The target is a DUF1735 domain-containing protein from Bacteroidales.

Target sequence: MKAIAKQITTWLMIIFIFTSCGRDEFKPYDTPFIRIMKKELNSVTVSEAGNLIDEYLICLSSAPLSTPLEVTYSIEVGDGLTAGVDYEFLTPGNKVVFPTGVYDMPIRVRWIANPIDITKNNTMTITLVSTNNPDVVIGMPGPDHFQRQMVITKVKAND

Starting minibinder, 64 residues: GFNFYYVEFETKKGSDVRFELKKEGDKFKLISVVSDDEEVYKIAEVLKDKKYTKEELKEIIKKL

Here is the predicted structure of the unmutated complex.
Amino acid sequence: MKAIAKQITTWLMIIFIFTSCGRDEFKPYDTPFIRIMKKELNSVTVSEAGNLIDEYLICLSSAPLSTPLEVTYSIEVGDGLTAGVDYEFLTPGNKVVFPTGVYDMPIRVRWIANPIDITKNNTMTITLVSTNNPDVVIGMPGPDHFQRQMVITKVKAND
Amino acid sequence: GFNFYYVEFETKKGSDVRFELKKEGDKFKLISVVSDDEEVYKIAEVLKDKKYTKEELKEIIKKL
Repeated sequence: MKAIAKQITTWLMIIFIFTSCGRDEFKPYDTPFIRIMKKELNSVTVSEAGNLIDEYLICLSSAPLSTPLEVTYSIEVGDGLTAGVDYEFLTPGNKVVFPTGVYDMPIRVRWIANPIDITKNNTMTITLVSTNNPDVVIGMPGPDHFQRQMVITKVKAND
Repeated sequence: GFNFYYVEFETKKGSDVRFELKKEGDKFKLISVVSDDEEVYKIAEVLKDKKYTKEELKEIIKKL
């Protein structure tokens, strides 16, 4: 029973890939998508004592697009962080534009040294929401749409 | 350019597997897996902690 089902599955996979070098070959994804990360992580920390500019990269995986891609994102900030006191967005607005031929675009945040209150929500969440190209998937293709959000947590300095 | 790749294969036990990969230079990092076999998910968790050349991944796949 299982052996017959596996033979049929194997045969169908070969047909889908046009039978020759398709199986076991490393193929690029055939669906364009975007994701957000910092050094491949979708959750990172910053120290309350730090003054630095961080970049969170929106990454496009696609064949060359014929028009610029406009990506809209949203920002949610917990009650423990205050604009101008704990952080400042250097990237204006809530949109990033990928010119044709560009595959990485940053969202830049300046983190400002300011002690946190550990009893509050000290997180910032950046969520990819939409694009002007309906063929581009938000998050990595698959059941969980991995890395459609970036979470940054401001934490206590440990001296 | 394409930063994400996949490879589909059948294990020795006959399970179907797709490895979802991020290309970093000449190496690949396994970032997720799709399979009908729970044991494949356990193996994938071990593989996710380092990067592999294409040839190294092919050898790993042959053993699965």

All structures and binding changes described here are computational predictions, not experimental observations.

## Round 1: E20D

E20D shortened an acidic side chain on the binder's second strand. The starting design could not be placed reliably on the target, so E20 had no contacts to describe. Predicted affinity was higher, and this variant became the reference, the design on which further substitutions were made. D20 hydrogen-bonded to target Y29 and lay against Y29 and M140. The shorter side chain probably held its carboxylate at a better distance from the tyrosine.

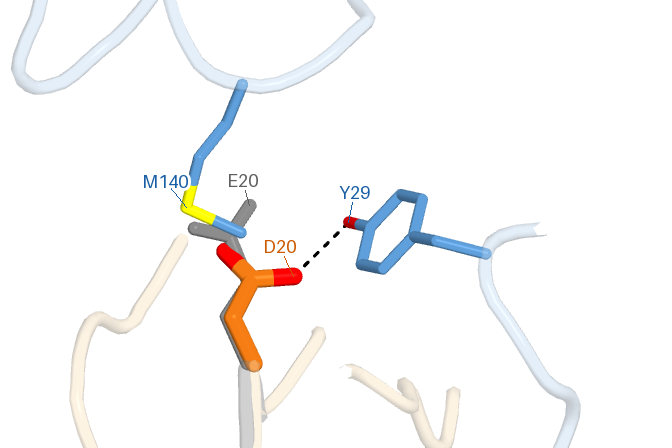
E20D near target Y29 and M140, with the old binder laid onto the new pose and, as in all close-ups, the old side chain gray, the new one orange and target residues blue. Each close-up shows one of several predicted models, with close polar atoms joined by dashes; only those that persist from model to model count as bonds in the text.

## Round 2: Y5W

On the binder's first strand, Y5W replaced a tyrosine that rested on target K27 and P28. Predicted binding was about the same, and the reference stood. The larger ring also reached target F26, while binder F4 lost its packing against target Y29, so gain and loss may have cancelled.

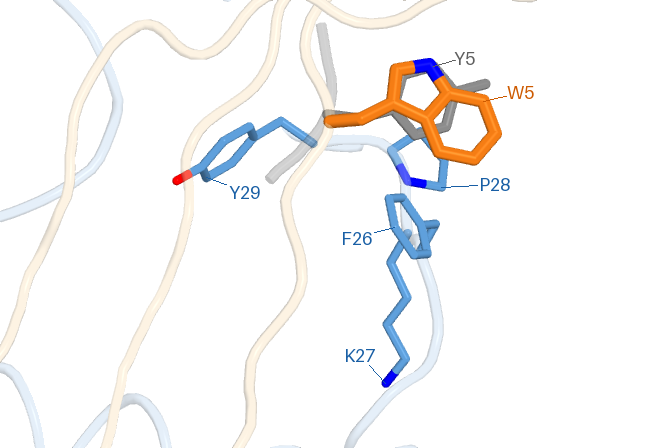
Y5W beside target F26, K27, P28 and Y29.

## Round 3: Y6N

Y6N removed a first-strand ring that touched target K27 and Y29, at a position whose backbone hydrogen-bonded to that of K27. The substitution was predicted to be harmless but was not kept. N6 preserved the backbone bond and the Y29 contact. Binder Y5 gained contact with target F26, and binder R18 bonded to the backbone of target P141, possibly offsetting the lost packing on K27.

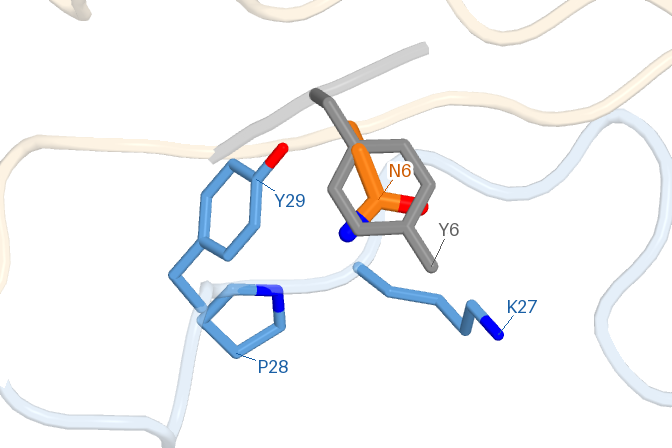
Y6N with target K27, P28 and Y29.

## Round 4: K29E

K29E reversed a charge on the binder's third strand, where the lysine only grazed target E40. The variant came out level in the prediction, leaving the reference unchanged. E29 made no consistent contact with the target, which suggests that the position was too peripheral for its charge to matter.

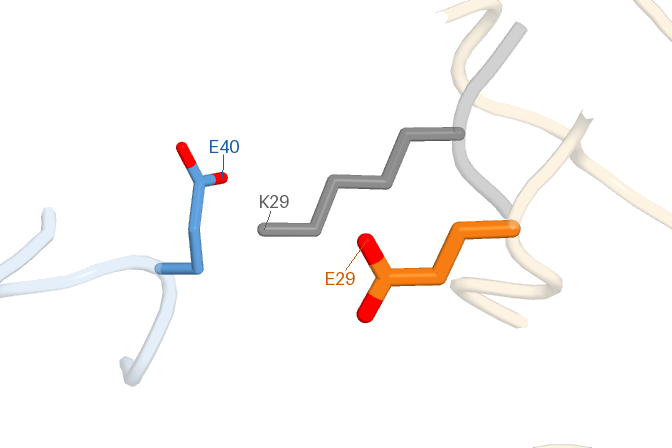
K29E and target E40.

## Round 5: Y5W/S32N

Y5W/S32N combined substitutions on the binder's first and third strands. Y5 had touched target K27 and P28, and S32 had touched target F146. Predicted binding was much stronger, and both substitutions entered the reference.

W5 again reached target F26, while N32 kept the F146 contact and added a hydrogen bond to target D144. Binder F4 gained target M140, and binder R18 bonded to the backbone of target P141. Binder F2 lost its packing on target S61, and D20 traded its packing on target Y29 and M140 for proximity to the like-charged D144. Since Y5W alone had made little difference, the likeliest explanation was that asparagine reached a hydrogen-bond partner that serine could not.

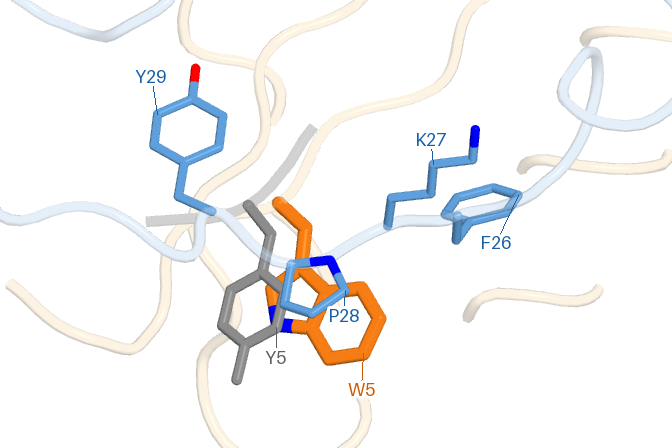
The Y5W half of the pair, with target F26, K27, P28 and Y29.

## Round 6: D20N

Binder D20 hydrogen-bonded to target Y29 and sat near the negative charge of target D144. D20N neutralized it with little change in shape. Predicted affinity was much lower, so aspartate stayed.

N20 still bonded to Y29 and packed against Y29 and M140, but the binder's third strand lost contacts: I31 with target M140, V34 with target P143, and the N32 hydrogen bond to D144. Any relief of charge repulsion was apparently outweighed by the loosening of this neighboring patch.

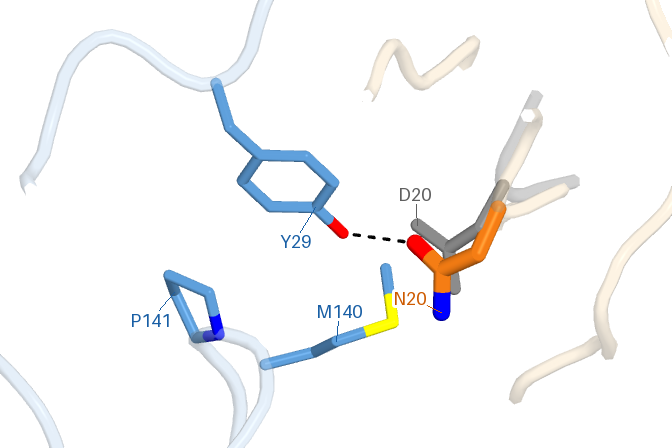
D20N among target Y29, M140 and P141.

## Round 7: E8I

E8I put a branched hydrophobic residue on the binder's first strand, where E8 made a backbone-to-backbone hydrogen bond with target D24. The predicted effect was neutral, and the reference kept E8. I8 made the same bond, although the backbone of binder F9 lost its bond to target R23. A contact made through the main chain probably left the side chain fairly free to vary.

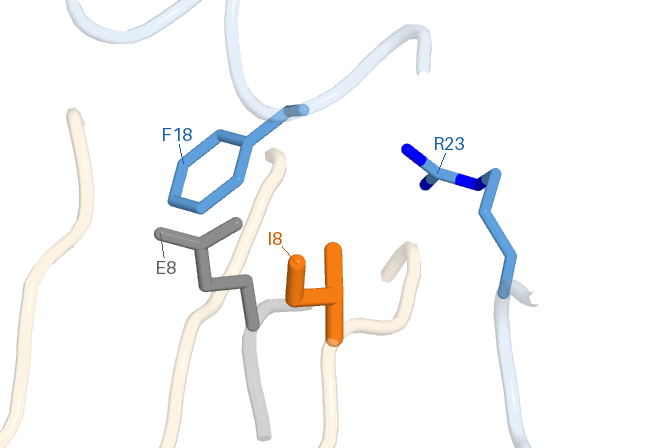
E8I with target F18 and R23.

## Round 8: F2M/L57I

F2M/L57I altered binder F2, a loop residue that brushed target S61 and S62, and L57, which lay against target F26 from the second helix. The pair came out behind in the prediction and was dropped. M2 only skimmed target Y29, and I57 still touched F26, but binder V7 lost its contact with that ring. Poorer packing around F26 is a plausible cause, though neither substitution was tested alone.

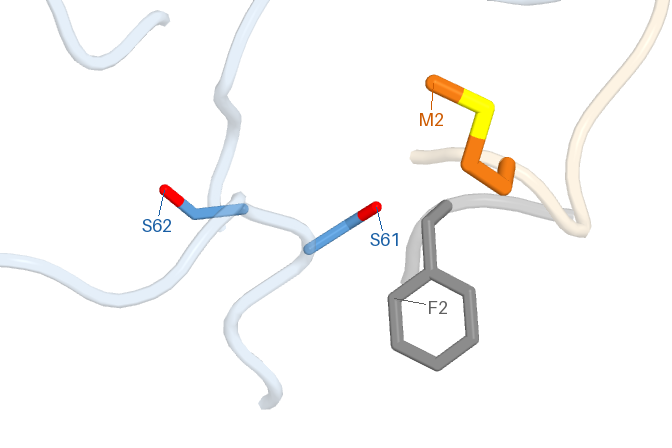
F2M, one of the paired substitutions, with target S61 and S62.

## Round 9: V7I/V34L

V7I/V34L enlarged two binder valines: V7 on the first strand, against target D24, E25 and F26, and V34 on the third, against target P143 and D144. Predicted affinity was essentially unchanged, and neither was adopted. I7 and L34 touched the same partners as before, so both sites seemed to have room for an extra carbon without profiting from it.

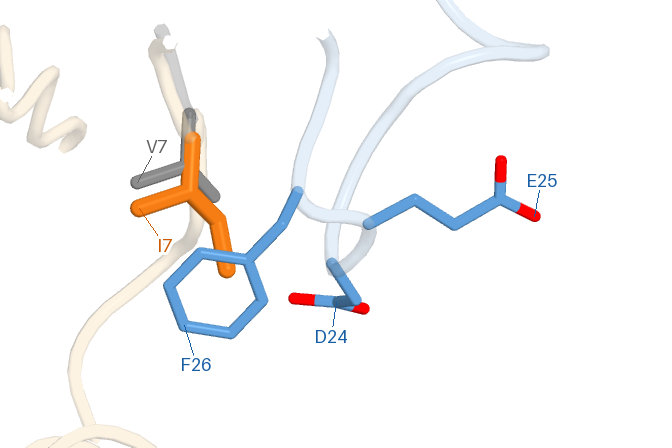
V7I from this pair, beside target D24, E25 and F26.

## Round 10: G1A/V7I

G1A/V7I changed the binder's terminal glycine, in marginal contact with target S61, along with the valine lying on target D24, E25 and F26. Predicted binding was neither stronger nor weaker, and the reference stood. I7 kept the valine's contacts, and the A1 backbone hydrogen-bonded to S61. A bond at a presumably mobile chain end may be worth little.

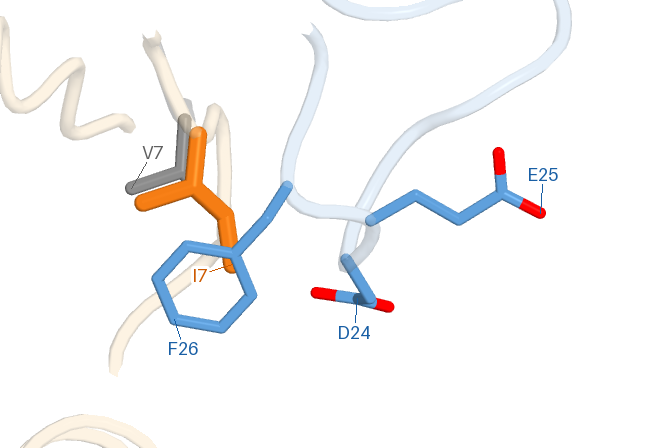
V7I in the G1A/V7I variant, with target D24, E25 and F26.

## Round 11: Y6P

Y6P placed proline where binder Y6 paired with the backbone of target K27 and packed against K27 and Y29. The predicted effect was strongly negative, and the variant was discarded. It no longer had a reliable position on the target. Proline lacks the backbone NH and fits poorly in a paired strand. Because asparagine had been tolerated here, disrupted backbone pairing was a likelier cause than loss of the ring.

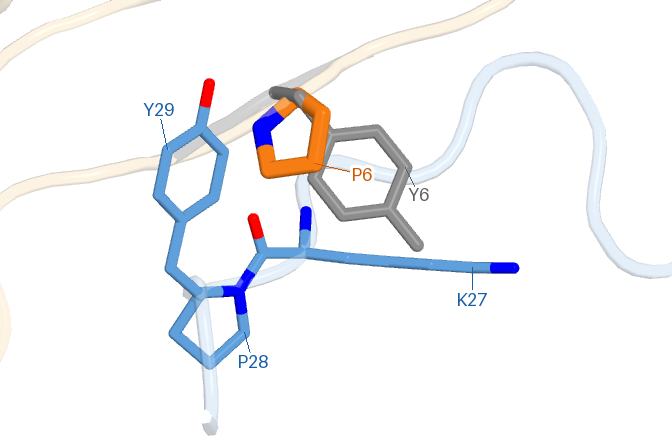
Y6P laid onto the earlier design's pose, with target K27, P28 and Y29.

## Round 12: W5Y

W5Y restored the binder's original tyrosine in place of the tryptophan that covered target F26, K27 and P28. It was predicted to be harmless, and W5 remained in the reference. Y5 touched the same residues. Binder R18 lost its bond to target P141, while D20 regained packing on target Y29 and M140. This variant differed from the round 1 design only by S32N, so it singled out that substitution as the main source of the predicted gain in round 5.

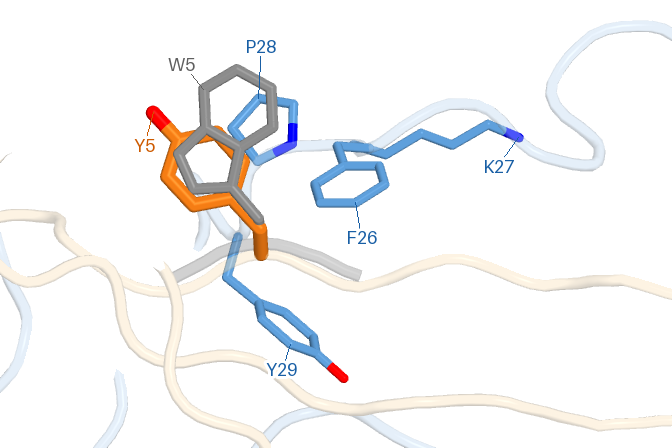
W5Y alongside target F26, K27, P28 and Y29.

## Round 13: F28A

F28A removed a ring from the binder's third strand that had no regular contact with the target. Predicted affinity hardly moved, and the substitution was not retained. A28 likewise found no steady partner. Binder W5 lost target F26, while binder E8 and D16 picked up target I17 and F18, respectively. Position 28 appeared to affect the interface only indirectly.

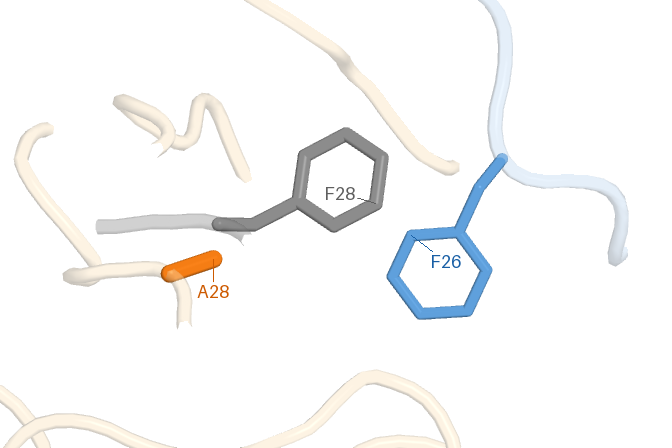
F28A shown with target F26.

## Round 14: L57F

In the binder's second helix, L57F replaced a leucine that leaned on target F26. The prediction put the variant level with the reference, which kept leucine. F57 also contacted F26, suggesting that a hydrophobic surface sufficed and an aromatic ring added little.

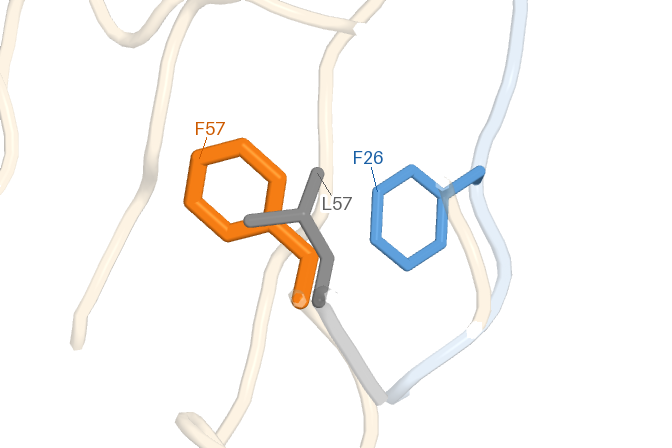
L57F next to target F26.

## Round 15: V34A

V34A trimmed the binder's third-strand valine that sat against target P143 and D144. Predicted binding was weaker, so valine was retained. A34 scarcely reached either residue. Given that leucine had been tolerated in round 9, the site probably needed at least valine's bulk to cover the proline ring.

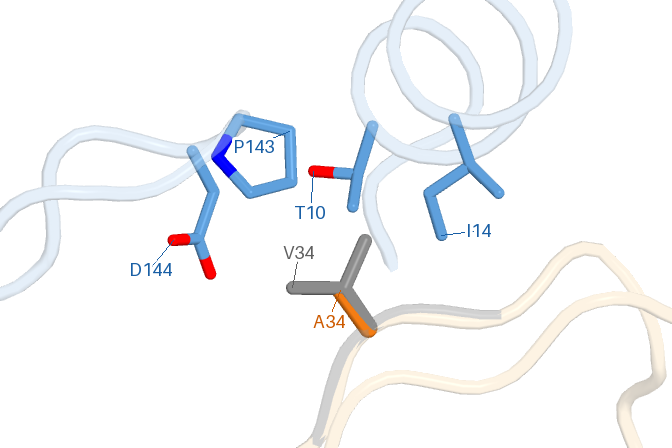
V34A with target T10, I14, P143 and D144, the old binder laid onto the new pose.

## Round 16: D20W

D20W introduced a large aromatic group where the binder's aspartate bonded to target Y29, close to target D144. The variant came out far behind in the prediction and was set aside.

W20 spread over target Y29, M140 and P141 but made no hydrogen bond to Y29. Binder F4 lost its packing on Y29, and the bonds from binder R18 to target P141 and from N32 to D144 disappeared. New contacts through binder G1 and F2 did not compensate. The indole probably crowded its neighbors, and, as with D20N, the large predicted drop coincided with loss of the N32 bond.

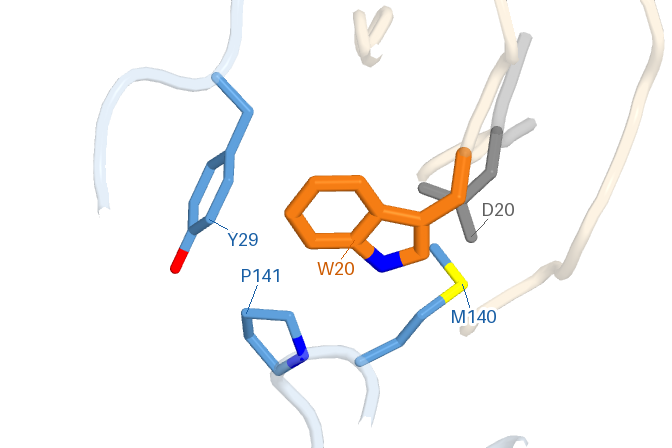
D20W against target Y29, M140 and P141.

## Round 17: W5E/V7A

W5E/V7A changed two first-strand binder residues: W5, which touched target F26, K27 and P28, and V7, which touched target D24, E25 and F26. The combination was predicted to be harmful and was not carried forward. E5 no longer reached F26, and A7 kept only F26. The backbone bonds from binder E8 to target D24 and from binder F9 to target R23 also vanished. Reduced packing may have let this end of the strand pairing fray, but the two substitutions' effects could not be separated.

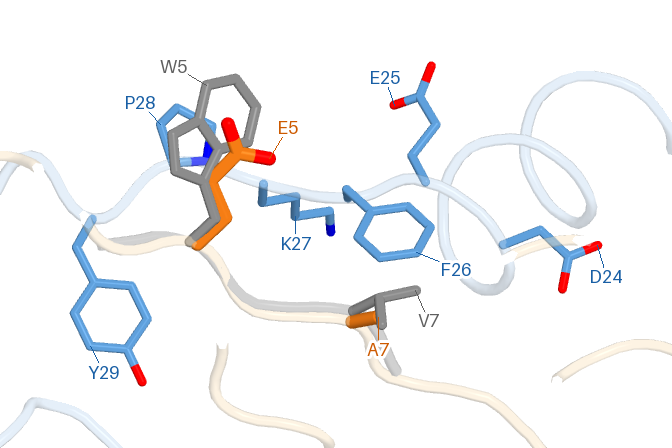
W5E/V7A along target D24 through Y29.

## Round 18: R18Q

On the binder's second strand, R18Q replaced an arginine that bonded to the backbone of target P141 and rested on target P143. The predicted effect was positive, and the variant became the reference.

Q18 kept the P143 contact and hydrogen-bonded to target Y29 instead. Binder D20 regained packing on target Y29 and M140, and binder Y6 gained target P28. The shorter, neutral side chain seemed to allow a closer fit around Y29.

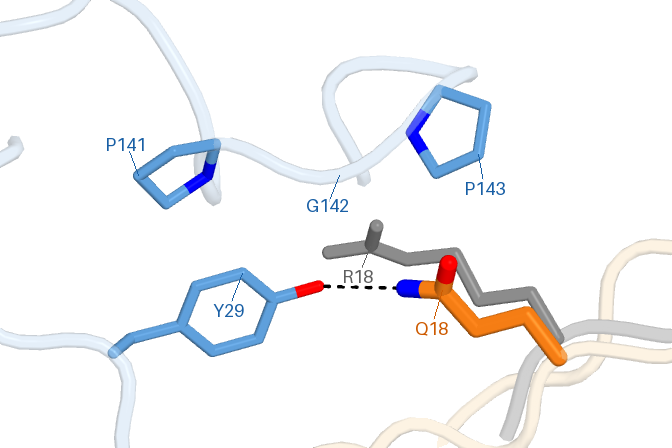
R18Q with target Y29, P141, G142 and P143.

## Round 19: Y6S

Y6S shrank the binder tyrosine that now lay across target K27, P28 and Y29 and shared a backbone bond with K27. Predicted affinity was lower, and tyrosine stayed. S6 kept the bond and the Y29 contact but lost the other packing, and binder F2 also lost target P28. Asparagine had been tolerated in an earlier reference, so either serine was too small or the ring had since become more useful.

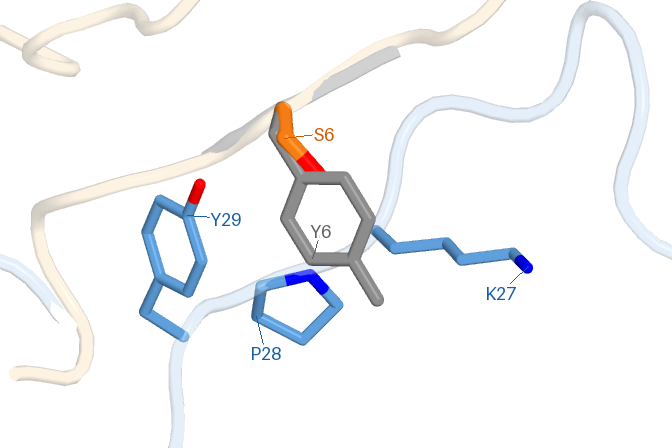
Y6S beside target K27, P28 and Y29.

## What the predictions favor

The best design was the round 18 reference, Y5W/R18Q/E20D/S32N. It had a confidently modelled interface and much stronger predicted binding than the start.

Final sequence: GFNFWYVEFETKKGSDVQFDLKKEGDKFKLINVVSDDEEVYKIAEVLKDKKYTKEELKEIIKKL

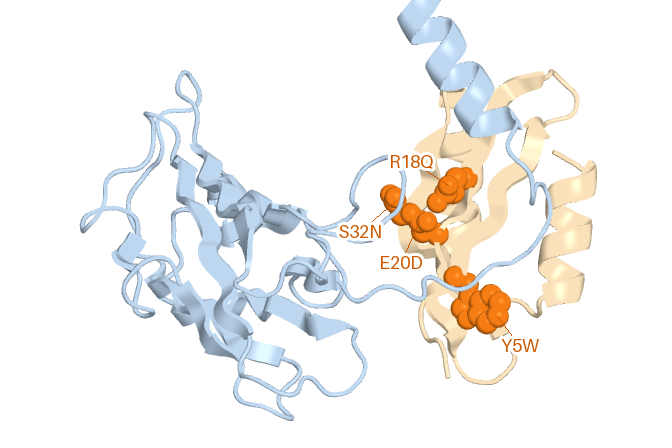
The final complex, with the target pale blue, the binder pale orange and side chains that differ from the start as orange spheres.

The predictions favor a binder strand, positions 4 to 9, whose backbone bonds along the target loop from R23 to Y29. Its side chains supply packing: F4 against target Y29, F33 and M140, tyrosine or tryptophan at 5, tyrosine at 6, and valine or isoleucine at 7. Target F26 is also covered by binder L21, K54, K58 and position 57, where leucine and phenylalanine served equally.

Around target Y29 and the loop from M140 to F146, they favor compact polar residues on the binder. Glutamine at 18 and aspartate at 20 hydrogen-bond to Y29, and asparagine at 32 bonds to D144, while valine or leucine at 34 covers P143.

They disfavor proline or serine at binder position 6, alanine at 34, and glutamate, asparagine or tryptophan at 20, as well as the pairs F2M/L57I and W5E/V7A, both of which thinned the packing around target F26. The substitutions tried at binder positions 1, 8, 28 and 29 made little predicted difference.